# Binder substitutions against Coccomyxa Mediator subunit 31

The target is Mediator of RNA polymerase II transcription subunit 31, from Coccomyxa.

Target sequence: MAALPDERRRFELELEFINSLANPQYVQWIAQTYGNDTSFLEYLQYLLYWKQPQFAKYIIYPHSLHFLGLLQSPEFRTAVALAPVRELIENQQFFMWQHFRKDRELSHEGSNASADQR

Starting minibinder: SAKEKALEKAADKLDEILEEMSPERIRELKAKVKAKGSPEALQEFEDLVTFLGDFIIAIIIALKKGDVEGAEENVEWAEGAAEQIEEVANS

Every structure and outcome here was computed, and none has been verified experimentally.

## Step 1

The substitutions were p.Glu4Asp + p.Ala11Gly + p.Phe51Val + p.Asn74Ser. Binder Glu4 had no stable contact, Ala11 lay against target Trp97 and Arg101, Phe51 against target Pro24, His63 and Phe67, and Asn74 hydrogen-bonded to target His66. When these entered the parent sequence, predicted binding weakened sharply. No reliable complex emerged, and shrinking three contact residues together may have removed too much.

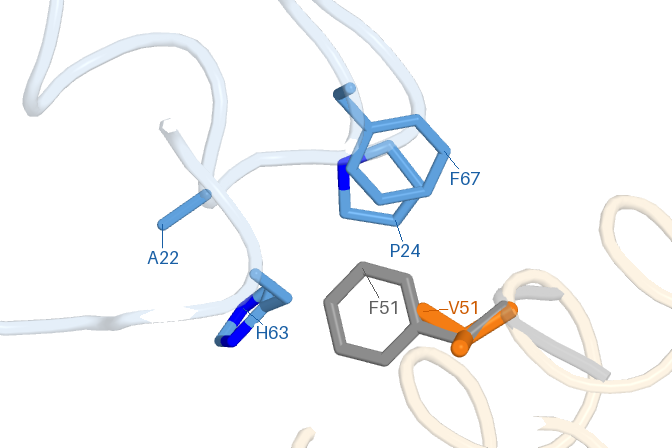
The p.Phe51Val change on the parent's pose near target Pro24, His63 and Phe67, with the old side chain gray, the new one orange and target residues blue. The close-ups each come from a single predicted structure, whose polar contacts are dashed; the text follows the consensus of the predictions, so the two can differ.

## Step 2

Next came p.Leu18Tyr, where the leucine in binder helix 1 rested on target Phe94. The predicted effect on binding was strongly negative. The binder could not be placed with confidence, perhaps because tyrosine was too bulky there.

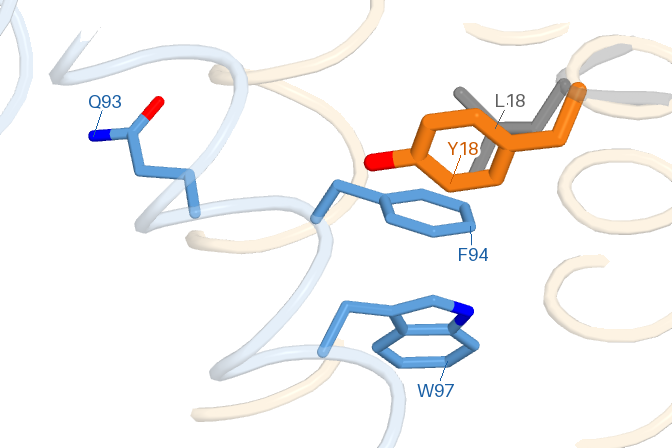
The p.Leu18Tyr change on the parent's pose, near target Gln93, Phe94 and Trp97.

## Step 3

This step combined p.Glu8Asp + p.Asp47Asn + p.Phe51Leu + p.Glu73Asp. Binder Glu8 grazed target Arg101, Asp47 and Phe51 met target Pro24, Phe51 also reached target His63 and Phe67, and Glu73 touched target His66. The variant was expected to fall far short of the parent sequence in binding. With no trustworthy pose, no single cause could be identified.

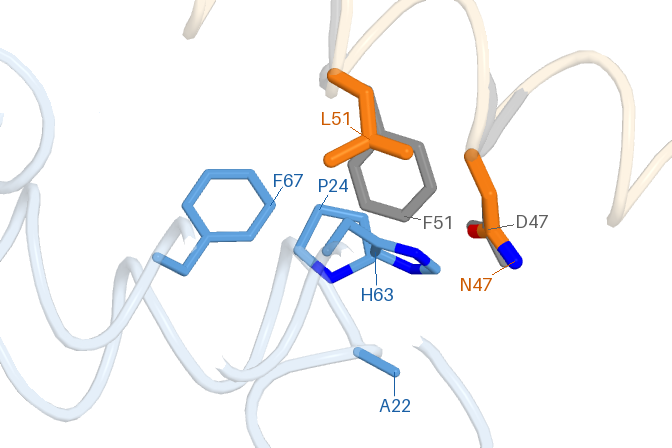
The p.Asp47Asn + p.Phe51Leu changes on the parent's pose, near target Pro24, His63 and Phe67.

## Step 4

In p.Phe51Ala + p.Phe55Tyr, two rings in binder helix 3 changed. Phe51 covered target Pro24, His63 and Phe67, while Phe55 covered target His66, Phe67 and Leu70. The variant was predicted to bind much less strongly. Its placement was uncertain, and this parent may have needed both rings intact around target Phe67.

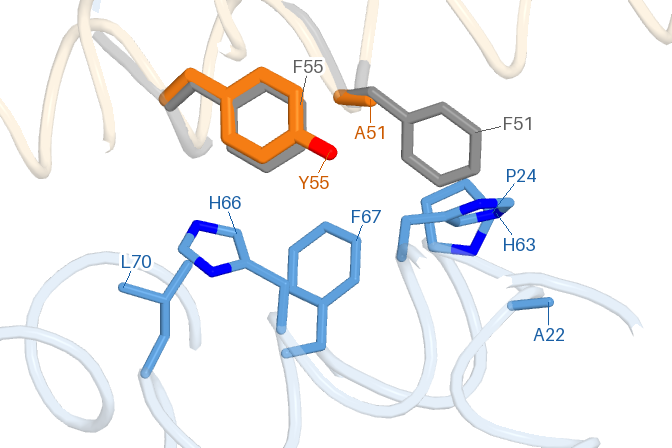
The p.Phe51Ala + p.Phe55Tyr changes on the parent's pose, near target Pro24, His63, His66, Phe67 and Leu70.

## Step 5

The substitution p.Glu73Gln neutralized a residue in binder helix 4 that leaned on target His66. With it, modelled binding weakened greatly, and again no dependable pose appeared. The charge may have mattered, but such a collapse after a mild change also suggested a marginal starting interface.

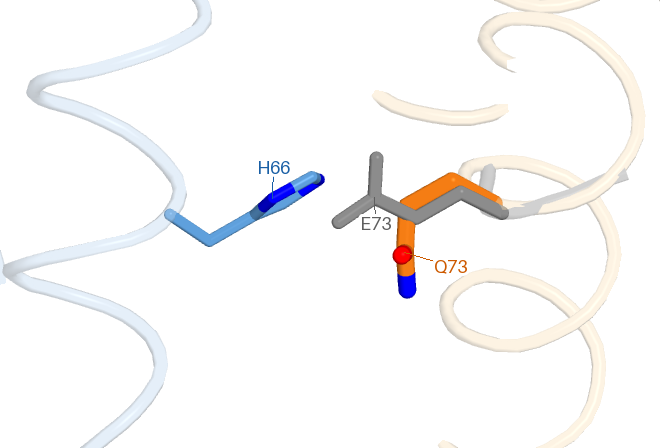
The p.Glu73Gln change on the parent's pose, beside target His66.

## Step 6

Here the set was p.Lys9Asp + p.Leu14Ala + p.Asp47Glu + p.Ala58Ser. Binder Lys9 had no regular partner, Leu14 touched target Trp97, Asp47 target Pro24, and Ala58 target Leu70 and Phe76. The computed effect on binding was strongly negative. No convincing complex formed, possibly because two hydrophobic contacts were eroded at once.

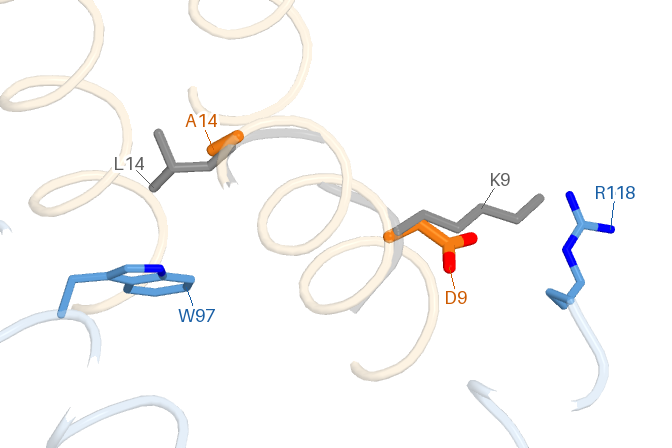
The p.Lys9Asp + p.Leu14Ala changes on the parent's pose, with target Trp97 and Arg118.

## Step 7

This step paired p.Arg27Lys + p.Asp54Trp. Binder Arg27 made no lasting contact, while Asp54, in helix 3, sat against target Phe67 and Phe76 and formed a salt bridge with target Arg86. The variant was expected to surpass the parent sequence in binding by a wide margin, and it became the new parent.

Lys27 stayed off the interface, but Trp54 nestled among target Pro24, Val27, Gln28, Phe67, Phe76, Val80 and Val85. Burying a carboxylate in such a greasy pocket is costly, whereas an indole can fill it. That probably outweighed the lost salt bridge, although the two substitutions were not tested separately.

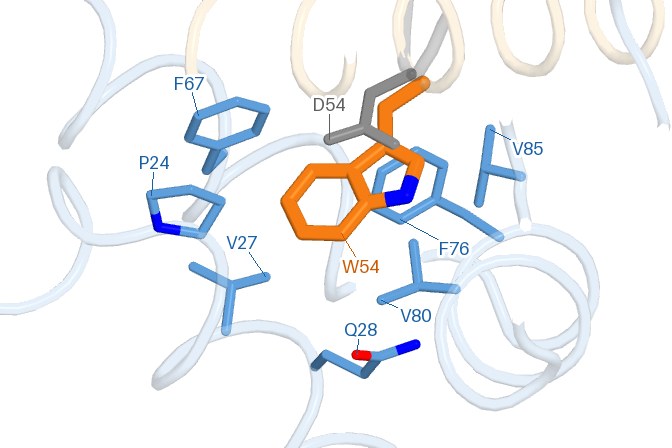
The p.Asp54Trp change among target Pro24, Val27, Gln28, Phe67, Phe76, Val80 and Val85.

## Step 8

The pair p.Asp12Glu + p.Lys64Phe altered binder Asp12, salt-bridged to target Arg101, and binder Lys64, which lay on target Phe100. The variant was predicted to bind far less strongly. Neither new residue held a contact, and binder Trp54 lost target Gln28. These losses may have contributed, but their shares were unclear.

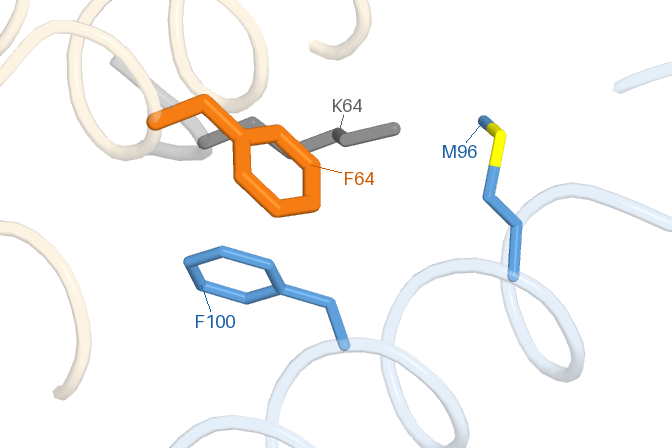
The p.Lys64Phe change near target Met96 and Phe100.

## Step 9

The substitution p.Phe55Tyr added a hydroxyl to the binder ring resting on target His66 and Phe67. When it was introduced alone, predicted binding improved, and it was carried forward. Tyr55 kept both partners as the pose shifted, while binder Asp15 stopped packing against target Trp97 and Trp54 lost target Gln28. A more polar ring may suit a site bordered by histidines, but no new hydrogen bond explained the gain.

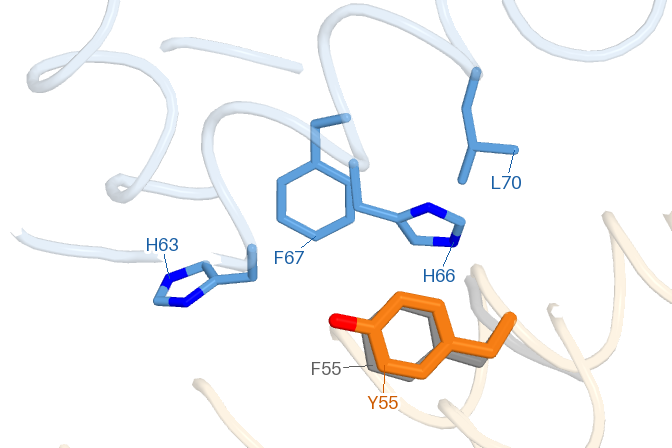
The p.Phe55Tyr change near target His63, His66, Phe67 and Leu70.

## Step 10

In p.Glu44Arg + p.Asp47Asn, binder Glu44 had no consistent partner and Asp47 touched target Pro24. The predicted effect on binding was neutral, so the parent stayed. Arg44 found no partner, Asn47 retained the proline, and binder Ile57 gained target Gln93. Neither acidic charge seemed essential.

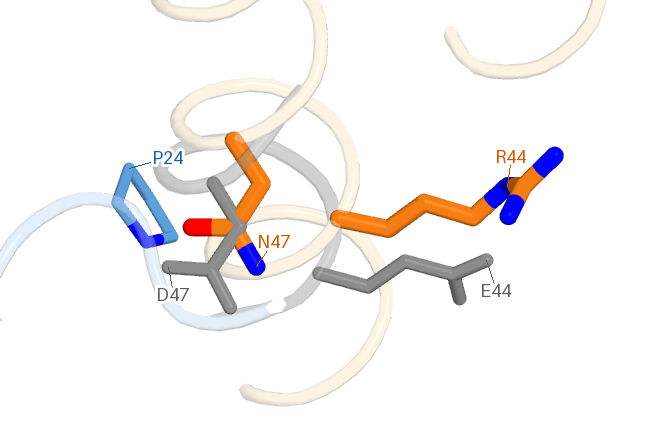
The p.Glu44Arg + p.Asp47Asn changes, with target Pro24.

## Step 11

The substitutions were p.Glu8Asp + p.Phe51Leu + p.Ile56Leu + p.Lys64Met. Binder Glu8 and Lys64 only brushed target Arg101 and Phe100 respectively, Ile56 had no stable contact, and Phe51 met target Pro24, His63 and Phe67. The variant was expected to fall short of the parent sequence in binding.

Asp8 and Leu51 kept the same partners, Leu56 grazed target Ile89, and Met64 lost contact. Binder Trp54 traded target Val27 for Gln28 and a hydrogen bond to the Pro24 backbone, while binder Asp47 left that proline. These mixed changes did not explain the decline.

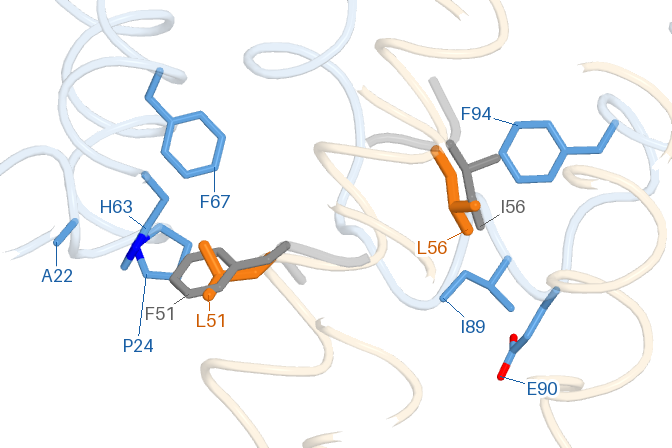
The p.Phe51Leu + p.Ile56Leu changes near target Pro24, His63, Phe67, Ile89 and Phe94.

## Step 12

With p.Glu8Ile + p.Ile57Met, the binder exchanged a glutamate skimming target Arg101 and an isoleucine resting on target Ala79. The variant was predicted to bind much less strongly. Ile8 skimmed target Arg101 and Ser107, Met57 reached target Phe76, Ala79 and Val80, and the pose moved. The longer methionine may have displaced the binder despite its extra contacts, or the lost charge may have mattered.

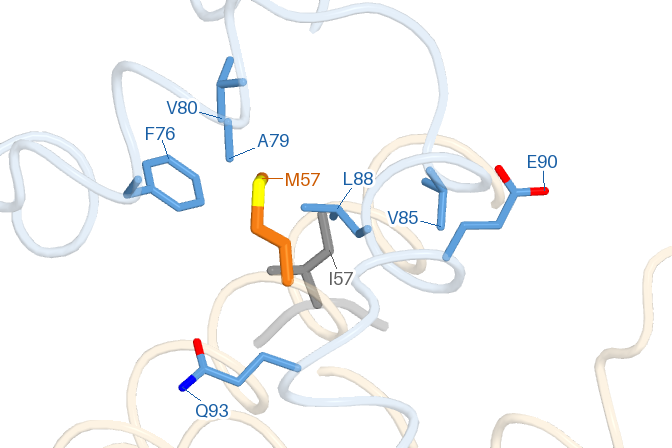
The p.Ile57Met change near target Phe76, Ala79, Val80 and Gln93.

## Step 13

This step tried p.Glu8Ser + p.Ala11Gly + p.Leu18Val + p.Trp77Tyr. Binder Glu8 and Ala11 adjoined target Arg101, Leu18 touched target Phe94, and Trp77 spanned target Pro62, His63 and His66, hydrogen-bonding to the last. With these in place, modelled binding weakened sharply.

In a shifted pose, Ser8 and Gly11 grazed target Arg104, Val18 met target Phe94 and Trp97, and Tyr77 kept only its packing on target His66. Reduced coverage at binder position 77 was a plausible cause, as was glycine destabilizing helix 1.

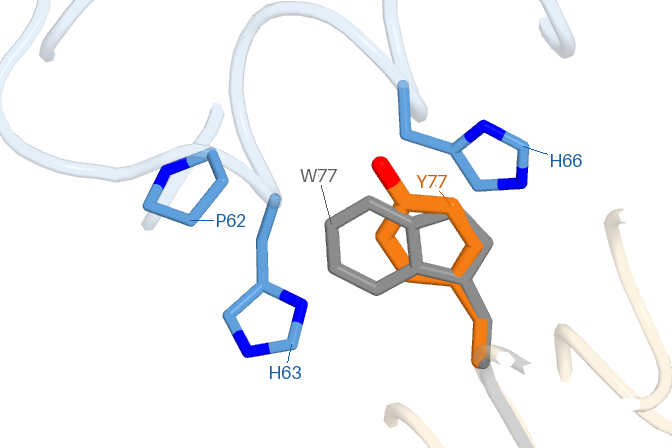
The p.Trp77Tyr change near target Pro62, His63 and His66, with the parent overlaid on the new pose.

## Step 14

The substitution p.Ala11Leu enlarged a binder residue lying against target Arg101. Its computed effect on binding was neutral, and it was not kept. Leu11 touched target Arg104 instead, and binder Asp15 regained packing on target Trp97. This edge apparently had room for bulk without rewarding it.

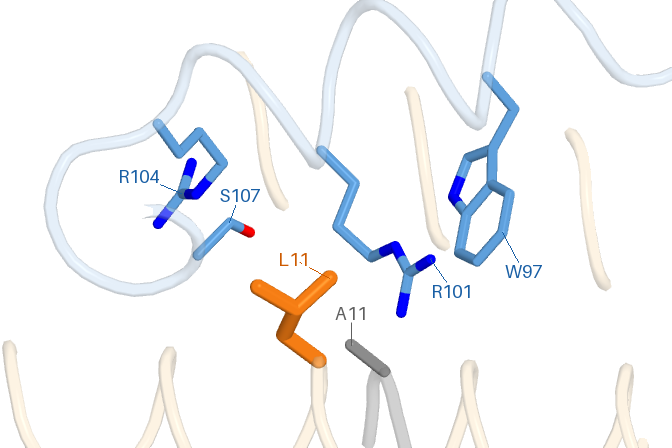
The p.Ala11Leu change near target Trp97, Arg101, Arg104 and Ser107.

## Step 15

Next, p.Lys30Leu replaced a lysine in binder helix 2 that had no steady partner. The variant was expected to roughly equal the parent sequence in binding, and the parent stayed. Leu30 also remained clear of the target, which probably explained the indifference, despite added contacts elsewhere with target Gln93, Trp97 and Phe100.

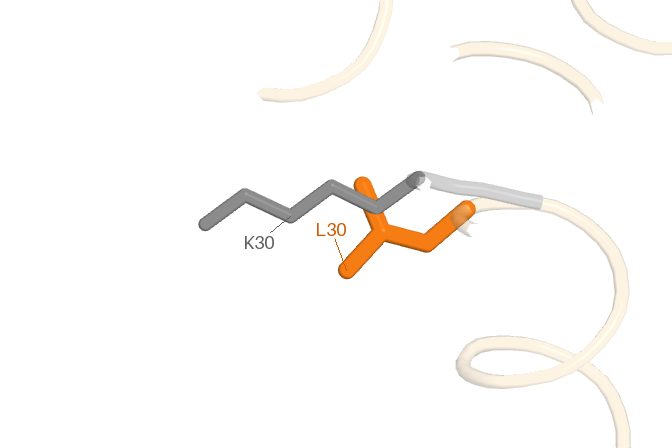
The p.Lys30Leu change, with no target residue close enough to draw.

## Step 16

In p.Glu8Asp + p.Trp77Asn, binder Glu8 lightly touched target Arg101, and Trp77 covered target Pro62, His63 and His66. The variant was predicted to bind less strongly. As the pose moved, Asp8 formed a salt bridge with target Arg104 and binder Tyr55 hydrogen-bonded to target His63. Asn77 kept a hydrogen bond to target His66 but reached nothing else, while binder Glu73 and Asn74 lost that histidine. Polar contacts seemingly could not replace the broad indole surface.

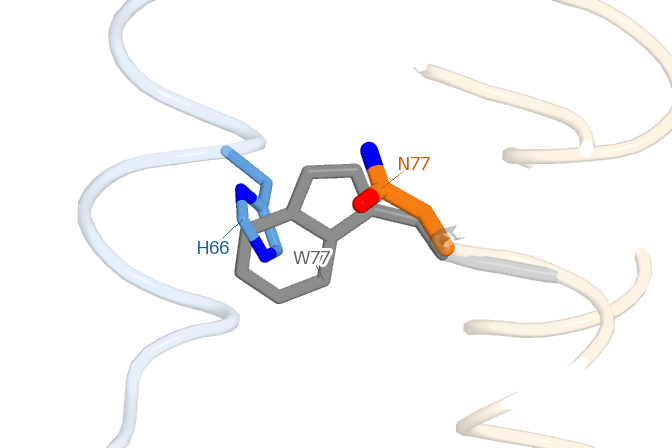
The p.Trp77Asn change beside target His66, with the parent overlaid on the new pose.

## Step 17

The set was p.Lys13Glu + p.Lys30Leu + p.Asp47Asn + p.Phe51Ala. Neither binder lysine held a contact, Asp47 touched target Pro24, and Phe51 met target Pro24, His63 and Phe67. When these entered the parent sequence, predicted binding improved, and all four were carried forward.

Glu13 and Leu30 stayed off the interface, while Asn47 and Ala51 touched only target Pro24. In the shifted pose, binder Trp54 lost target Val27 but gained Gln28, Ala83 and a hydrogen bond to the Pro24 backbone. Alanine may have let the tryptophan settle better, an opportunity absent in step 4, though its contribution was not isolated.

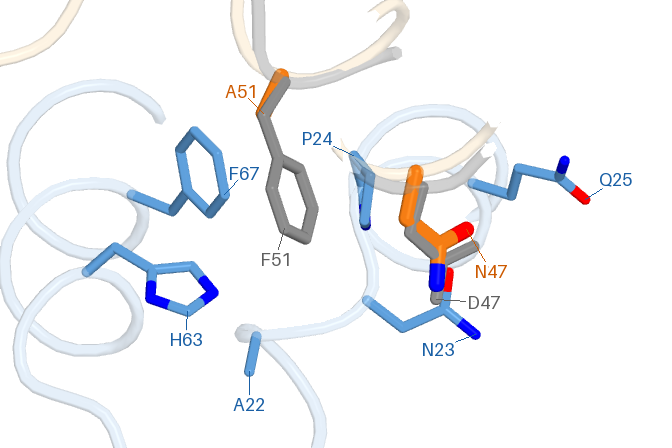
The p.Asp47Asn + p.Phe51Ala changes near target Pro24, His63 and Phe67.

## Step 18

The substitution p.Asp12Ile replaced a binder aspartate salt-bridged to target Arg101. The predicted effect on binding was neutral, and it was not adopted. Ile12 had no stable partner, while binder Pro23 gained target Asn91. The bridge seemed dispensable here, perhaps because binder Glu8 and Asp15 also paired with that arginine in the parent.

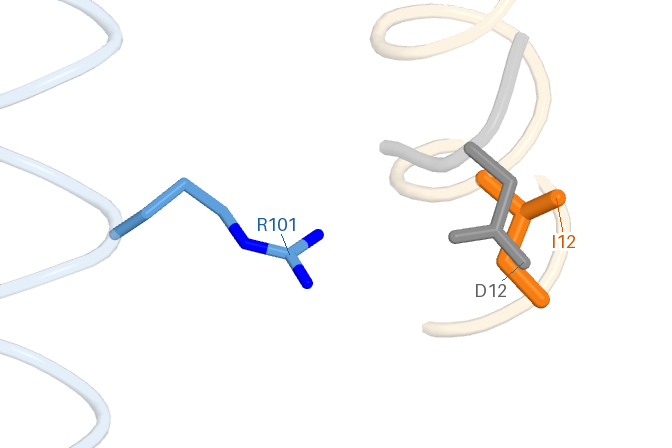
The p.Asp12Ile change beside target Arg101.

## Step 19

In p.Leu7Met + p.Trp54Glu, binder Leu7 had no lasting contact, while Trp54 lay among target Pro24, Gln28, Phe67, Phe76, Val80, Ala83 and Leu88 and hydrogen-bonded to the Pro24 backbone. The variant was expected to fall far short of the parent sequence in binding. Met7 stayed clear, the pose moved, and Glu54 retained only target Pro24 and Phe76. Like the original aspartate, glutamate probably left the pocket underfilled and put a charge among hydrophobic groups.

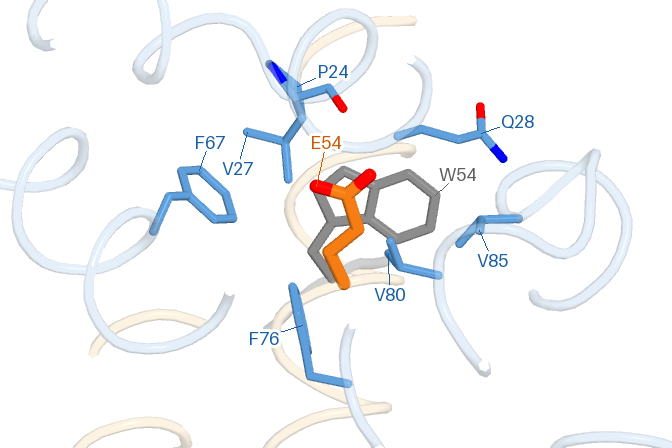
The p.Trp54Glu change among target Pro24, Gln28, Phe67, Phe76 and Val80.

## The best design and what the target wants

The best design came from step 17 and carried p.Lys13Glu + p.Arg27Lys + p.Lys30Leu + p.Asp47Asn + p.Phe51Ala + p.Asp54Trp + p.Phe55Tyr. It was predicted to bind far better than the start, with a confidently modelled interface.

Final sequence: SAKEKALEKAADELDEILEEMSPERIKELLAKVKAKGSPEALQEFENLVTALGWYIIAIIIALKKGDVEGAEENVEWAEGAAEQIEEVANS

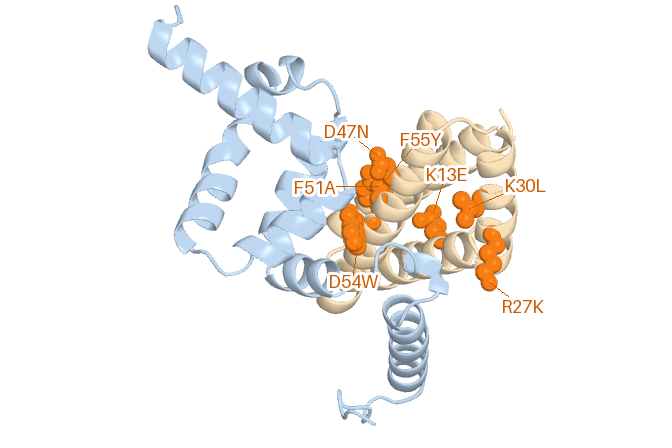
The final complex, with the target pale blue, the binder pale orange and side chains that differ from the start as orange spheres.

Above all, the predictions favored tryptophan at binder position 54, filling the pocket around target Pro24, Phe67, Phe76 and Val80. They preferred tyrosine at binder position 55 against target His66 and Phe67, and tryptophan at 77 across target Pro62, His63 and His66. Alanine at 51 appeared in an improved design only alongside Trp54.

Aliphatic binder residues supported this core, with Ile57, Ala58 and Ile61 around target Phe76, and Leu14, Leu18, Ile60 and Leu63 along target Phe94 and Trp97. At the edges, acidic binder residues faced target Arg101, binder Lys65 paired with target Glu75, and binder Glu73 and Asn74 met target His66.

The predictions argued against an acid at binder position 54, against tyrosine at 18 or glutamine at 73 in the starting design, and, on evidence from combined substitutions only, against methionine at 57 or smaller side chains at 77.